A glutamate sits on a helix of our target, a bacterial polymerase nucleotidyl transferase domain-containing protein, placing a negative charge between a hydrophobic helical face and an exposed strand. Our binder is a nanobody modelled across this site.

Target sequence: MKPSEALRAHRAEIREIVASHHATNVRVFGSSARDEDDEDSDLDLLVDPTPETTFIDLAQIQLQLEALLGVPVDVLTPKALPEKFRARVVADSVPV

Starting nanobody: QVQLVESGGGLVQAGGSLRLSCAASGRTFSPIVEAWFRRAPGKEREFVAAILLPVGETYYTDSVKGRFTISRDHAKNTVSLQMNSLRPEDTAVYYCAAKEMTDELGLYYASWGQGTRVTVSA

Computed backbone of the complex, before any changes:
Amino acid sequence: MKPSEALRAHRAEIREIVASHHATNVRVFGSSARDEDDEDSDLDLLVDPTPETTFIDLAQIQLQLEALLGVPVDVLTPKALPEKFRARVVADSVPV
Amino acid sequence: QVQLVESGGGLVQAGGSLRLSCAASGRTFSPIVEAWFRRAPGKEREFVAAILLPVGETYYTDSVKGRFTISRDHAKNTVSLQMNSLRPEDTAVYYCAAKEMTDELGLYYASWGQGTRVTVSA
């Protein structure tokens, strides 16, 4: 199953997992946002941290989503994106 | 650059057990997550198990819960996957992967192994 297909089948669950770990505004970027992914693609997600968000929260989001979706998942904040491309990637990202 | 090398694969009869190990070499390596994925013949790569190393929490796909156990050996800095009650459906190439945290609270798979083959005969 492509990451984009897995995402579409589980949107509400993805939002719930993200919110339960102190993060907000989950959206997809990269090939899955453009529907250009394949079965070997990672699902690339952006989240906005809150003051309460820890690296453990992000790891728990990622691992719970991987267990749910069965595909590799990357979870980043906007600041983790290379500065040169950050604004474009954020602008082109698609809400989950 | 870190290289991950899987070991422990082989042929086993249904109901049997195998233990896979993932070893890292190269630069100093302090991953946040180590995970196992698998690819069965003609199928997509799928998540199997992961360990969140700082706290020791483990995660499993539903089809392996209760049969597989992921664990770490702190002394050897290795992660292992104990696979019990194996079924023909578990036949696959198994890959270990590791995630490192970026400075800005991002996690991504930085390293993947080349895989070890597990074959479970009926």

Every structure and effect here comes from comparing computer predictions, and none is measured. Numbering runs sequentially along each chain, without an antibody scheme.

That glutamate is the target's Glu66. Each candidate makes substitutions in the working design, the best nanobody so far.

Problem: Following Tyr59→Leu and Lys99→Glu, how does binding compare with the start?

Solution: It is predicted to be far worse. The binder's Tyr59, in CDR2, rests against target Leu63 and Gln64. Its Lys99, in CDR3, touches target Gln62, forms a salt bridge with Glu66 and hydrogen-bonds to the Val73 backbone. The candidate has no reliable pose. An acid facing Glu66 plausibly repels it, though either substitution could contribute.

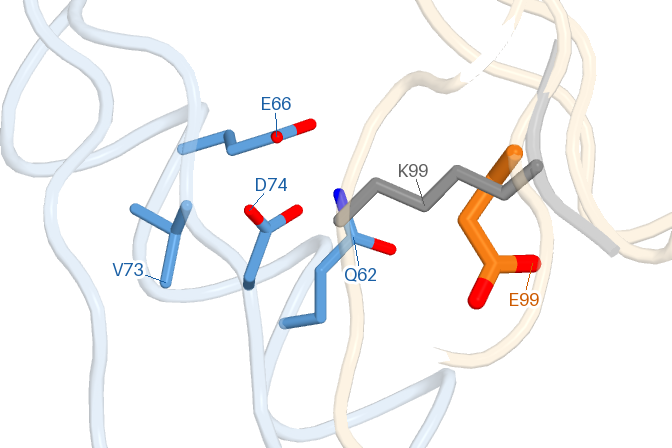
Lys99→Glu is overlaid on the earlier pose, with the old side chain gray, the new one orange, and target Gln62, Glu66, Val73 and Asp74 blue. Dashes in these pictures mark polar contacts in a single prediction; the discussion ignores those that don't recur across predictions.

Problem: Does binding survive Tyr109→Thr intact?

Solution: No, predicted binding weakens. This CDR3 tyrosine lies against target Glu66 and Pro72, hydrogen-bonding to Glu66 and, through its backbone, to Asp74. Threonine bonds only to Asp74, and a new contact between binder Phe37 and target Glu66 apparently cannot compensate.

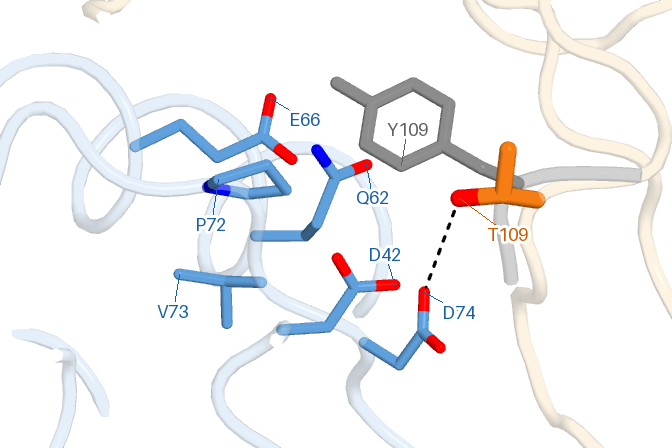
Tyr109→Thr is shown with target residues including Glu66, Pro72 and Asp74.

Problem: Could Tyr59→His boost binding?

Solution: No, it is expected to reduce it. The nanobody can no longer be placed with confidence. Histidine is smaller and more polar than tyrosine, so it may cover target Leu63 and Gln64 less well.

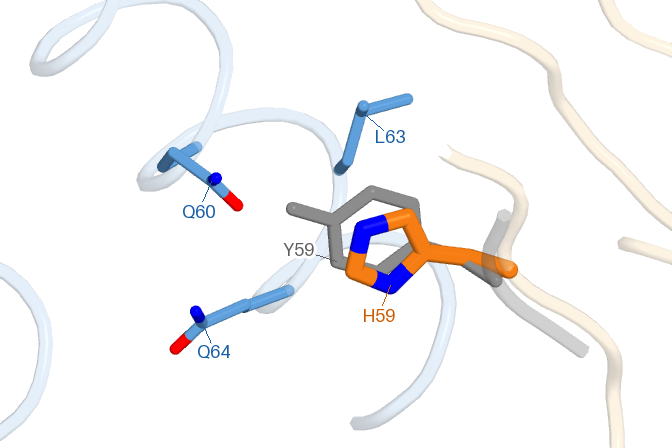
Tyr59→His appears beside target Gln60, Leu63 and Gln64.

Problem: Does Lys99→Tyr damage the interface?

Solution: Yes, modelled binding suffers greatly. No dependable pose emerges, but a neutral ring cannot reproduce lysine's salt bridge to target Glu66 and may be too bulky here.

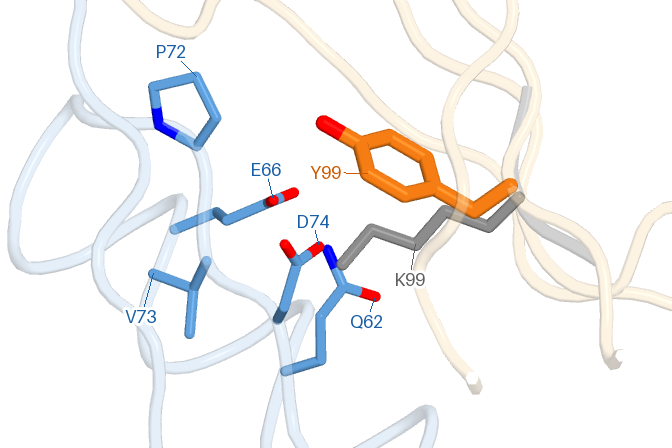
Lys99→Tyr is overlaid on the earlier pose near target Gln62, Glu66 and Val73.

Problem: Does Ala50→Ile sacrifice binding strength?

Solution: Yes, much of the predicted strength goes. This CDR2 alanine only grazes target Leu63. A branched side chain may crowd the spot, although without a trustworthy pose that remains a guess.

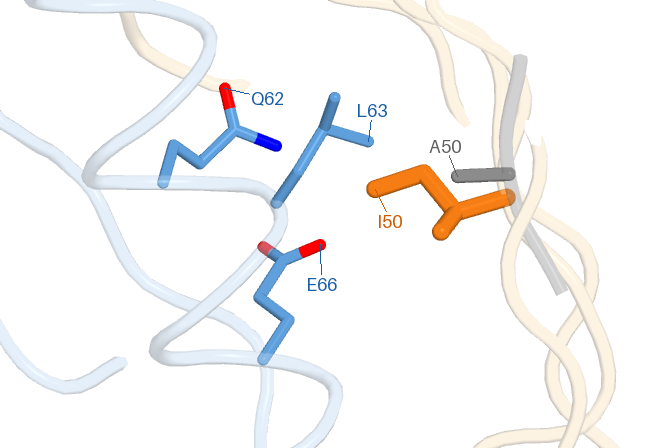
Ala50→Ile is shown with target Gln62, Leu63 and Glu66.

Problem: What does Lys99→Val do to affinity?

Solution: Computed affinity drops sharply, and the pose is uncertain. Valine offers neither a charge for target Glu66 nor a side-chain donor for the Val73 backbone. With small and large replacements both faring badly, lysine's long reach and charged tip seem to be what matter.

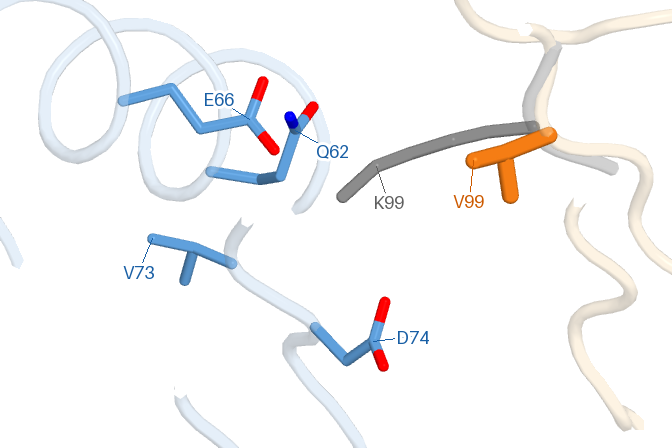
Lys99→Val is overlaid on the earlier pose near target Gln62, Glu66 and Val73.

Problem: Following Thr102→Leu and Tyr108→Arg, how does the candidate compare with the working design?

Solution: It is predicted to bind better, and both CDR3 substitutions carry forward. Threonine scarcely reaches target Ala80, whereas leucine settles against Leu76 and Ala80. Arginine keeps tyrosine's contact with target Asp74 and adds a salt bridge. Both changes suit their surroundings, but their contributions cannot be separated.

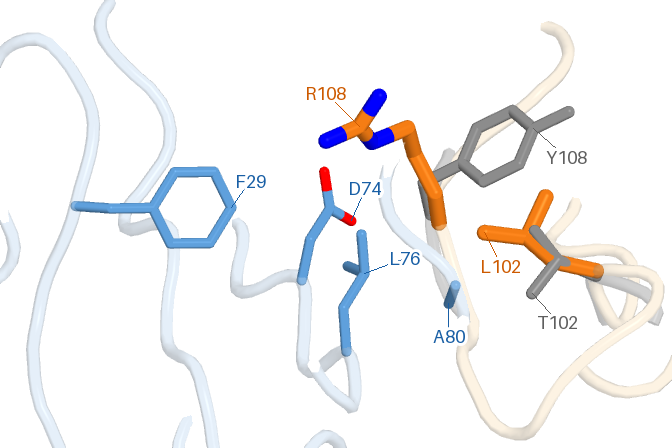
Thr102→Leu and Tyr108→Arg appear with target Phe29, Asp74, Leu76 and Ala80.

Problem: Does binding come through Glu104→Tyr intact?

Solution: No, it weakens severely in the prediction. The CDR3 glutamate leans on target Lys79 and Ala80, while the tyrosine candidate finds no convincing pose. A large ring may be hard to accommodate in this part of the loop.

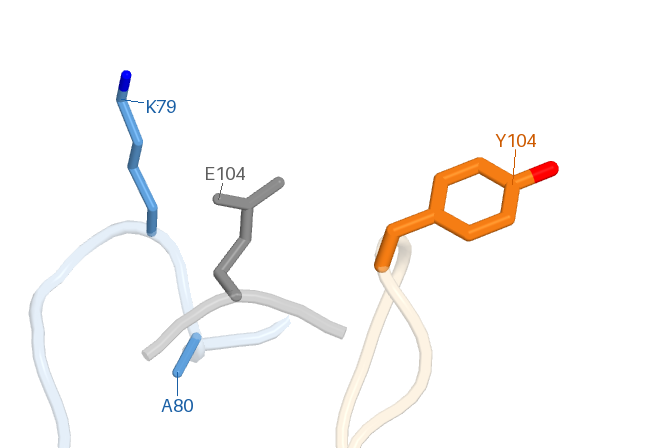
Glu104→Tyr is overlaid on the earlier pose beside target Lys79 and Ala80.

Problem: Could Tyr109→Asn strengthen binding?

Solution: No, a large reduction is expected. The placement is too uncertain to read contacts from. Like threonine, asparagine can form hydrogen bonds, but it probably cannot span target Glu66 and Pro72 as the ring does.

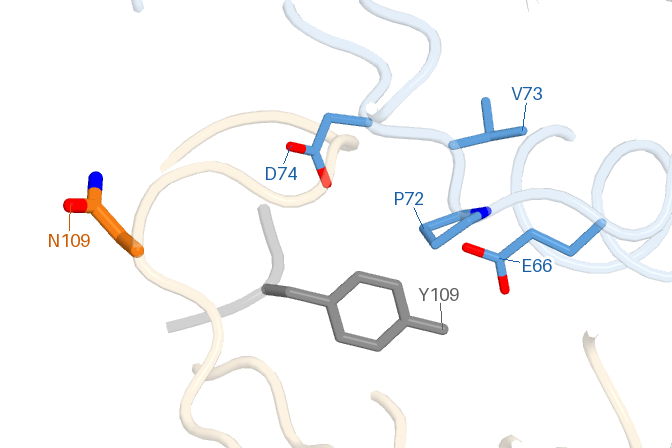
Tyr109→Asn is overlaid on the earlier pose near target Glu66, Pro72 and Asp74.

Problem: Do Pro54→Ala and Tyr59→Glu together harm the interface?

Solution: Yes, predicted binding suffers badly, leaving no reliable pose. In the starting model, these CDR2 residues cover the target's helix, proline at Phe55 and Ile56, tyrosine at Leu63 and Gln64. Trimming one and charging the other likely costs hydrophobic contact, though neither can be singled out.

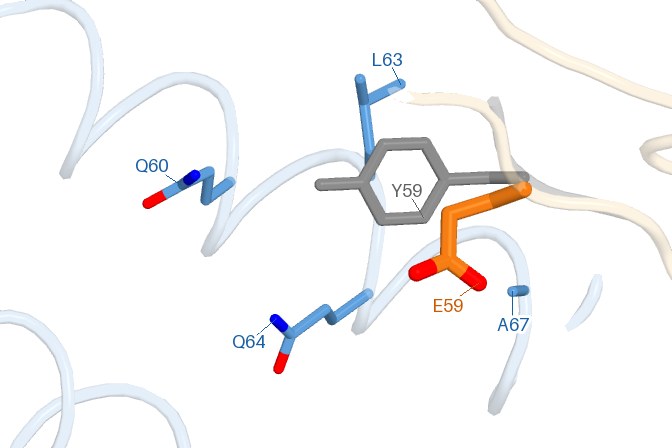
Tyr59→Glu is overlaid on the earlier pose near target Gln60, Leu63, Gln64 and Ala67.

Problem: Does Glu104→Gly sacrifice binding strength?

Solution: No, predicted strength improves, and glycine joins the working design. Contacts with target Lys79 and Ala80 give way to a backbone hydrogen bond to Thr77, a bond also seen in the starting design. Glycine's flexibility may help the loop lie against that strand.

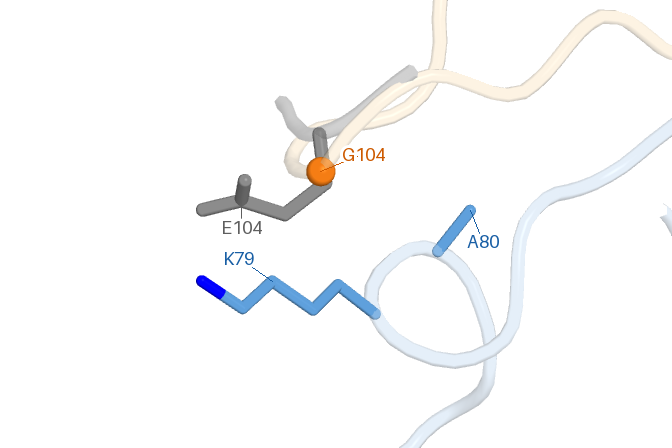
Glu104→Gly is shown beside target Lys79 and Ala80.

Problem: How does Tyr59→His affect affinity in this updated working design?

Solution: Computed affinity falls steeply. The nanobody shifts, and histidine meets target Phe55 where tyrosine had met Leu63. Binder Val33 also leaves target Leu63, and binder Leu52 leaves target Ile56 and Ala59. Tyrosine therefore seems to help position the nanobody along the helix.

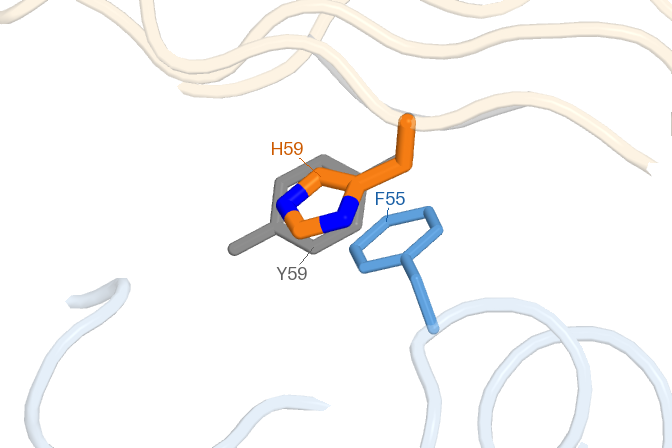
Tyr59→His appears near target Phe55, with the old binder overlaid on the new pose.

Problem: Following Ala110→Gly, how does binding compare with the working design?

Solution: It is predicted to be better, so the substitution stays. Neither residue makes steady contact with the target, but binder Leu105 gains a contact with target Thr54. The benefit may be indirect, through an adjustment of CDR3.

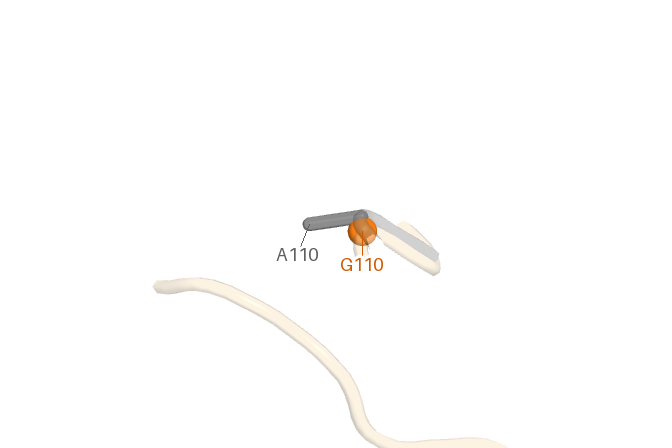
Ala110→Gly is shown with no target residue close enough to draw.

Problem: Does binding survive Ile32→Ala intact?

Solution: No, modelled binding weakens. Either side chain at this CDR1 position touches target Phe55, but binder Ala50, Leu52 and Leu105 lose their contacts with target Leu63, Gln60 and Thr54, respectively. Isoleucine's bulk may brace the neighbouring loops.

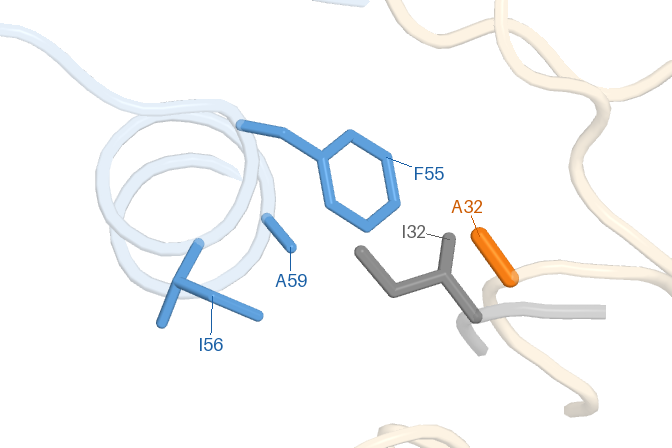
Ile32→Ala appears with target Phe55, Ile56 and Ala59.

Problem: Could Asp103→Pro boost binding?

Solution: No, it is expected to reduce it. Both residues merely brush target Lys79 and Ala80, so local contacts explain little. Binder Leu107 loses touch with target Phe55, perhaps because proline constrains the CDR3 backbone.

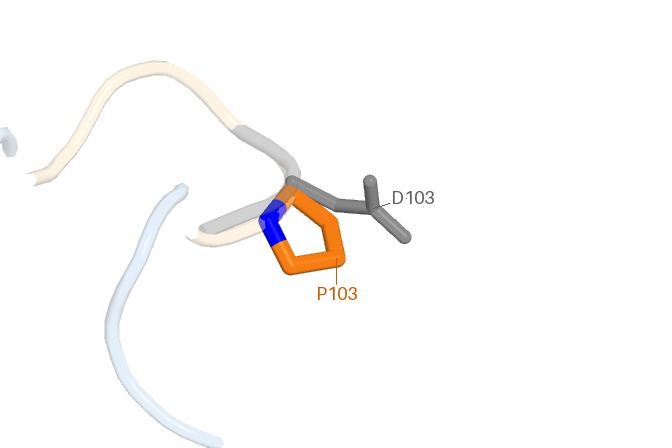
Asp103→Pro is shown with no target residue near enough to include.

Problem: Does Gly104→Asp damage the interface?

Solution: Yes, predicted binding suffers heavily. Aspartate touches target Lys79, but the backbone bond to Thr77 disappears. Binder Leu105 also loses target Thr53 and Thr54, and binder Ala50 loses target Leu63. With glutamate, tyrosine and aspartate all trailing glycine, backbone fit seems more valuable here than a side-chain contact.

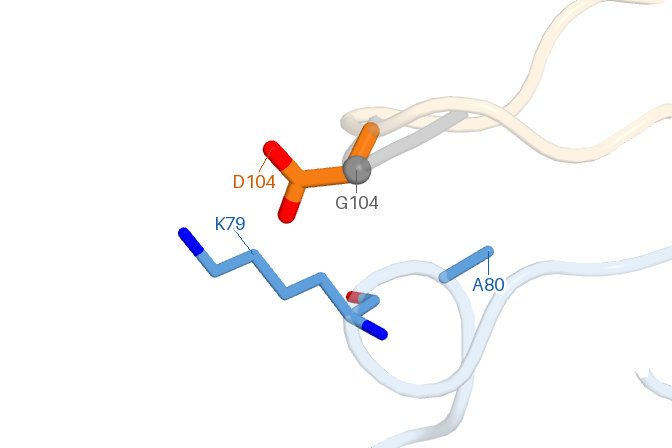
Gly104→Asp appears beside target Lys79 and Ala80.

The best design overall combines Thr102→Leu, Glu104→Gly, Tyr108→Arg and Ala110→Gly. It has a confidently modelled interface and is predicted to bind far better than the start.

Final nanobody: QVQLVESGGGLVQAGGSLRLSCAASGRTFSPIVEAWFRRAPGKEREFVAAILLPVGETYYTDSVKGRFTISRDHAKNTVSLQMNSLRPEDTAVYYCAAKEMLDGLGLRYGSWGQGTRVTVSA

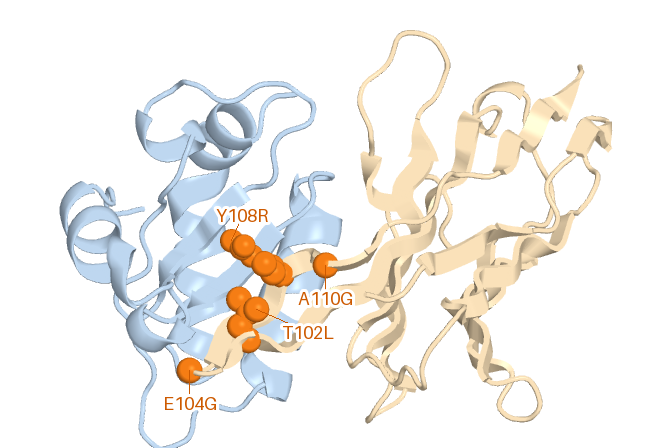
The whole final complex shows the target in pale blue and the binder in pale orange, with side chains that differ from the start as orange spheres.

The predictions favor a binder that meets target Glu66 with both a long, positively charged Lys99 and an aromatic, hydrogen-bonding Tyr109. Along the target's hydrophobic helix, they favor keeping the binder's Tyr59 ring and small Ala50 against target Leu63, and its bulkier Ile32 against target Phe55.

In CDR3, they favor glycine at 104 and 110, in a loop whose backbone bonds to target Val75 and Thr77. The binder's hydrophobic Leu102 and positive Arg108 are supported as a pair, although in the final model the arginine touches target Asp74 without the salt bridge. The changes to avoid in the binder are removing the positive charge at 99, replacing the tyrosines at 59 or 109, enlarging 50, shrinking 32, putting proline at 103, and giving 104 an acidic or bulky side chain.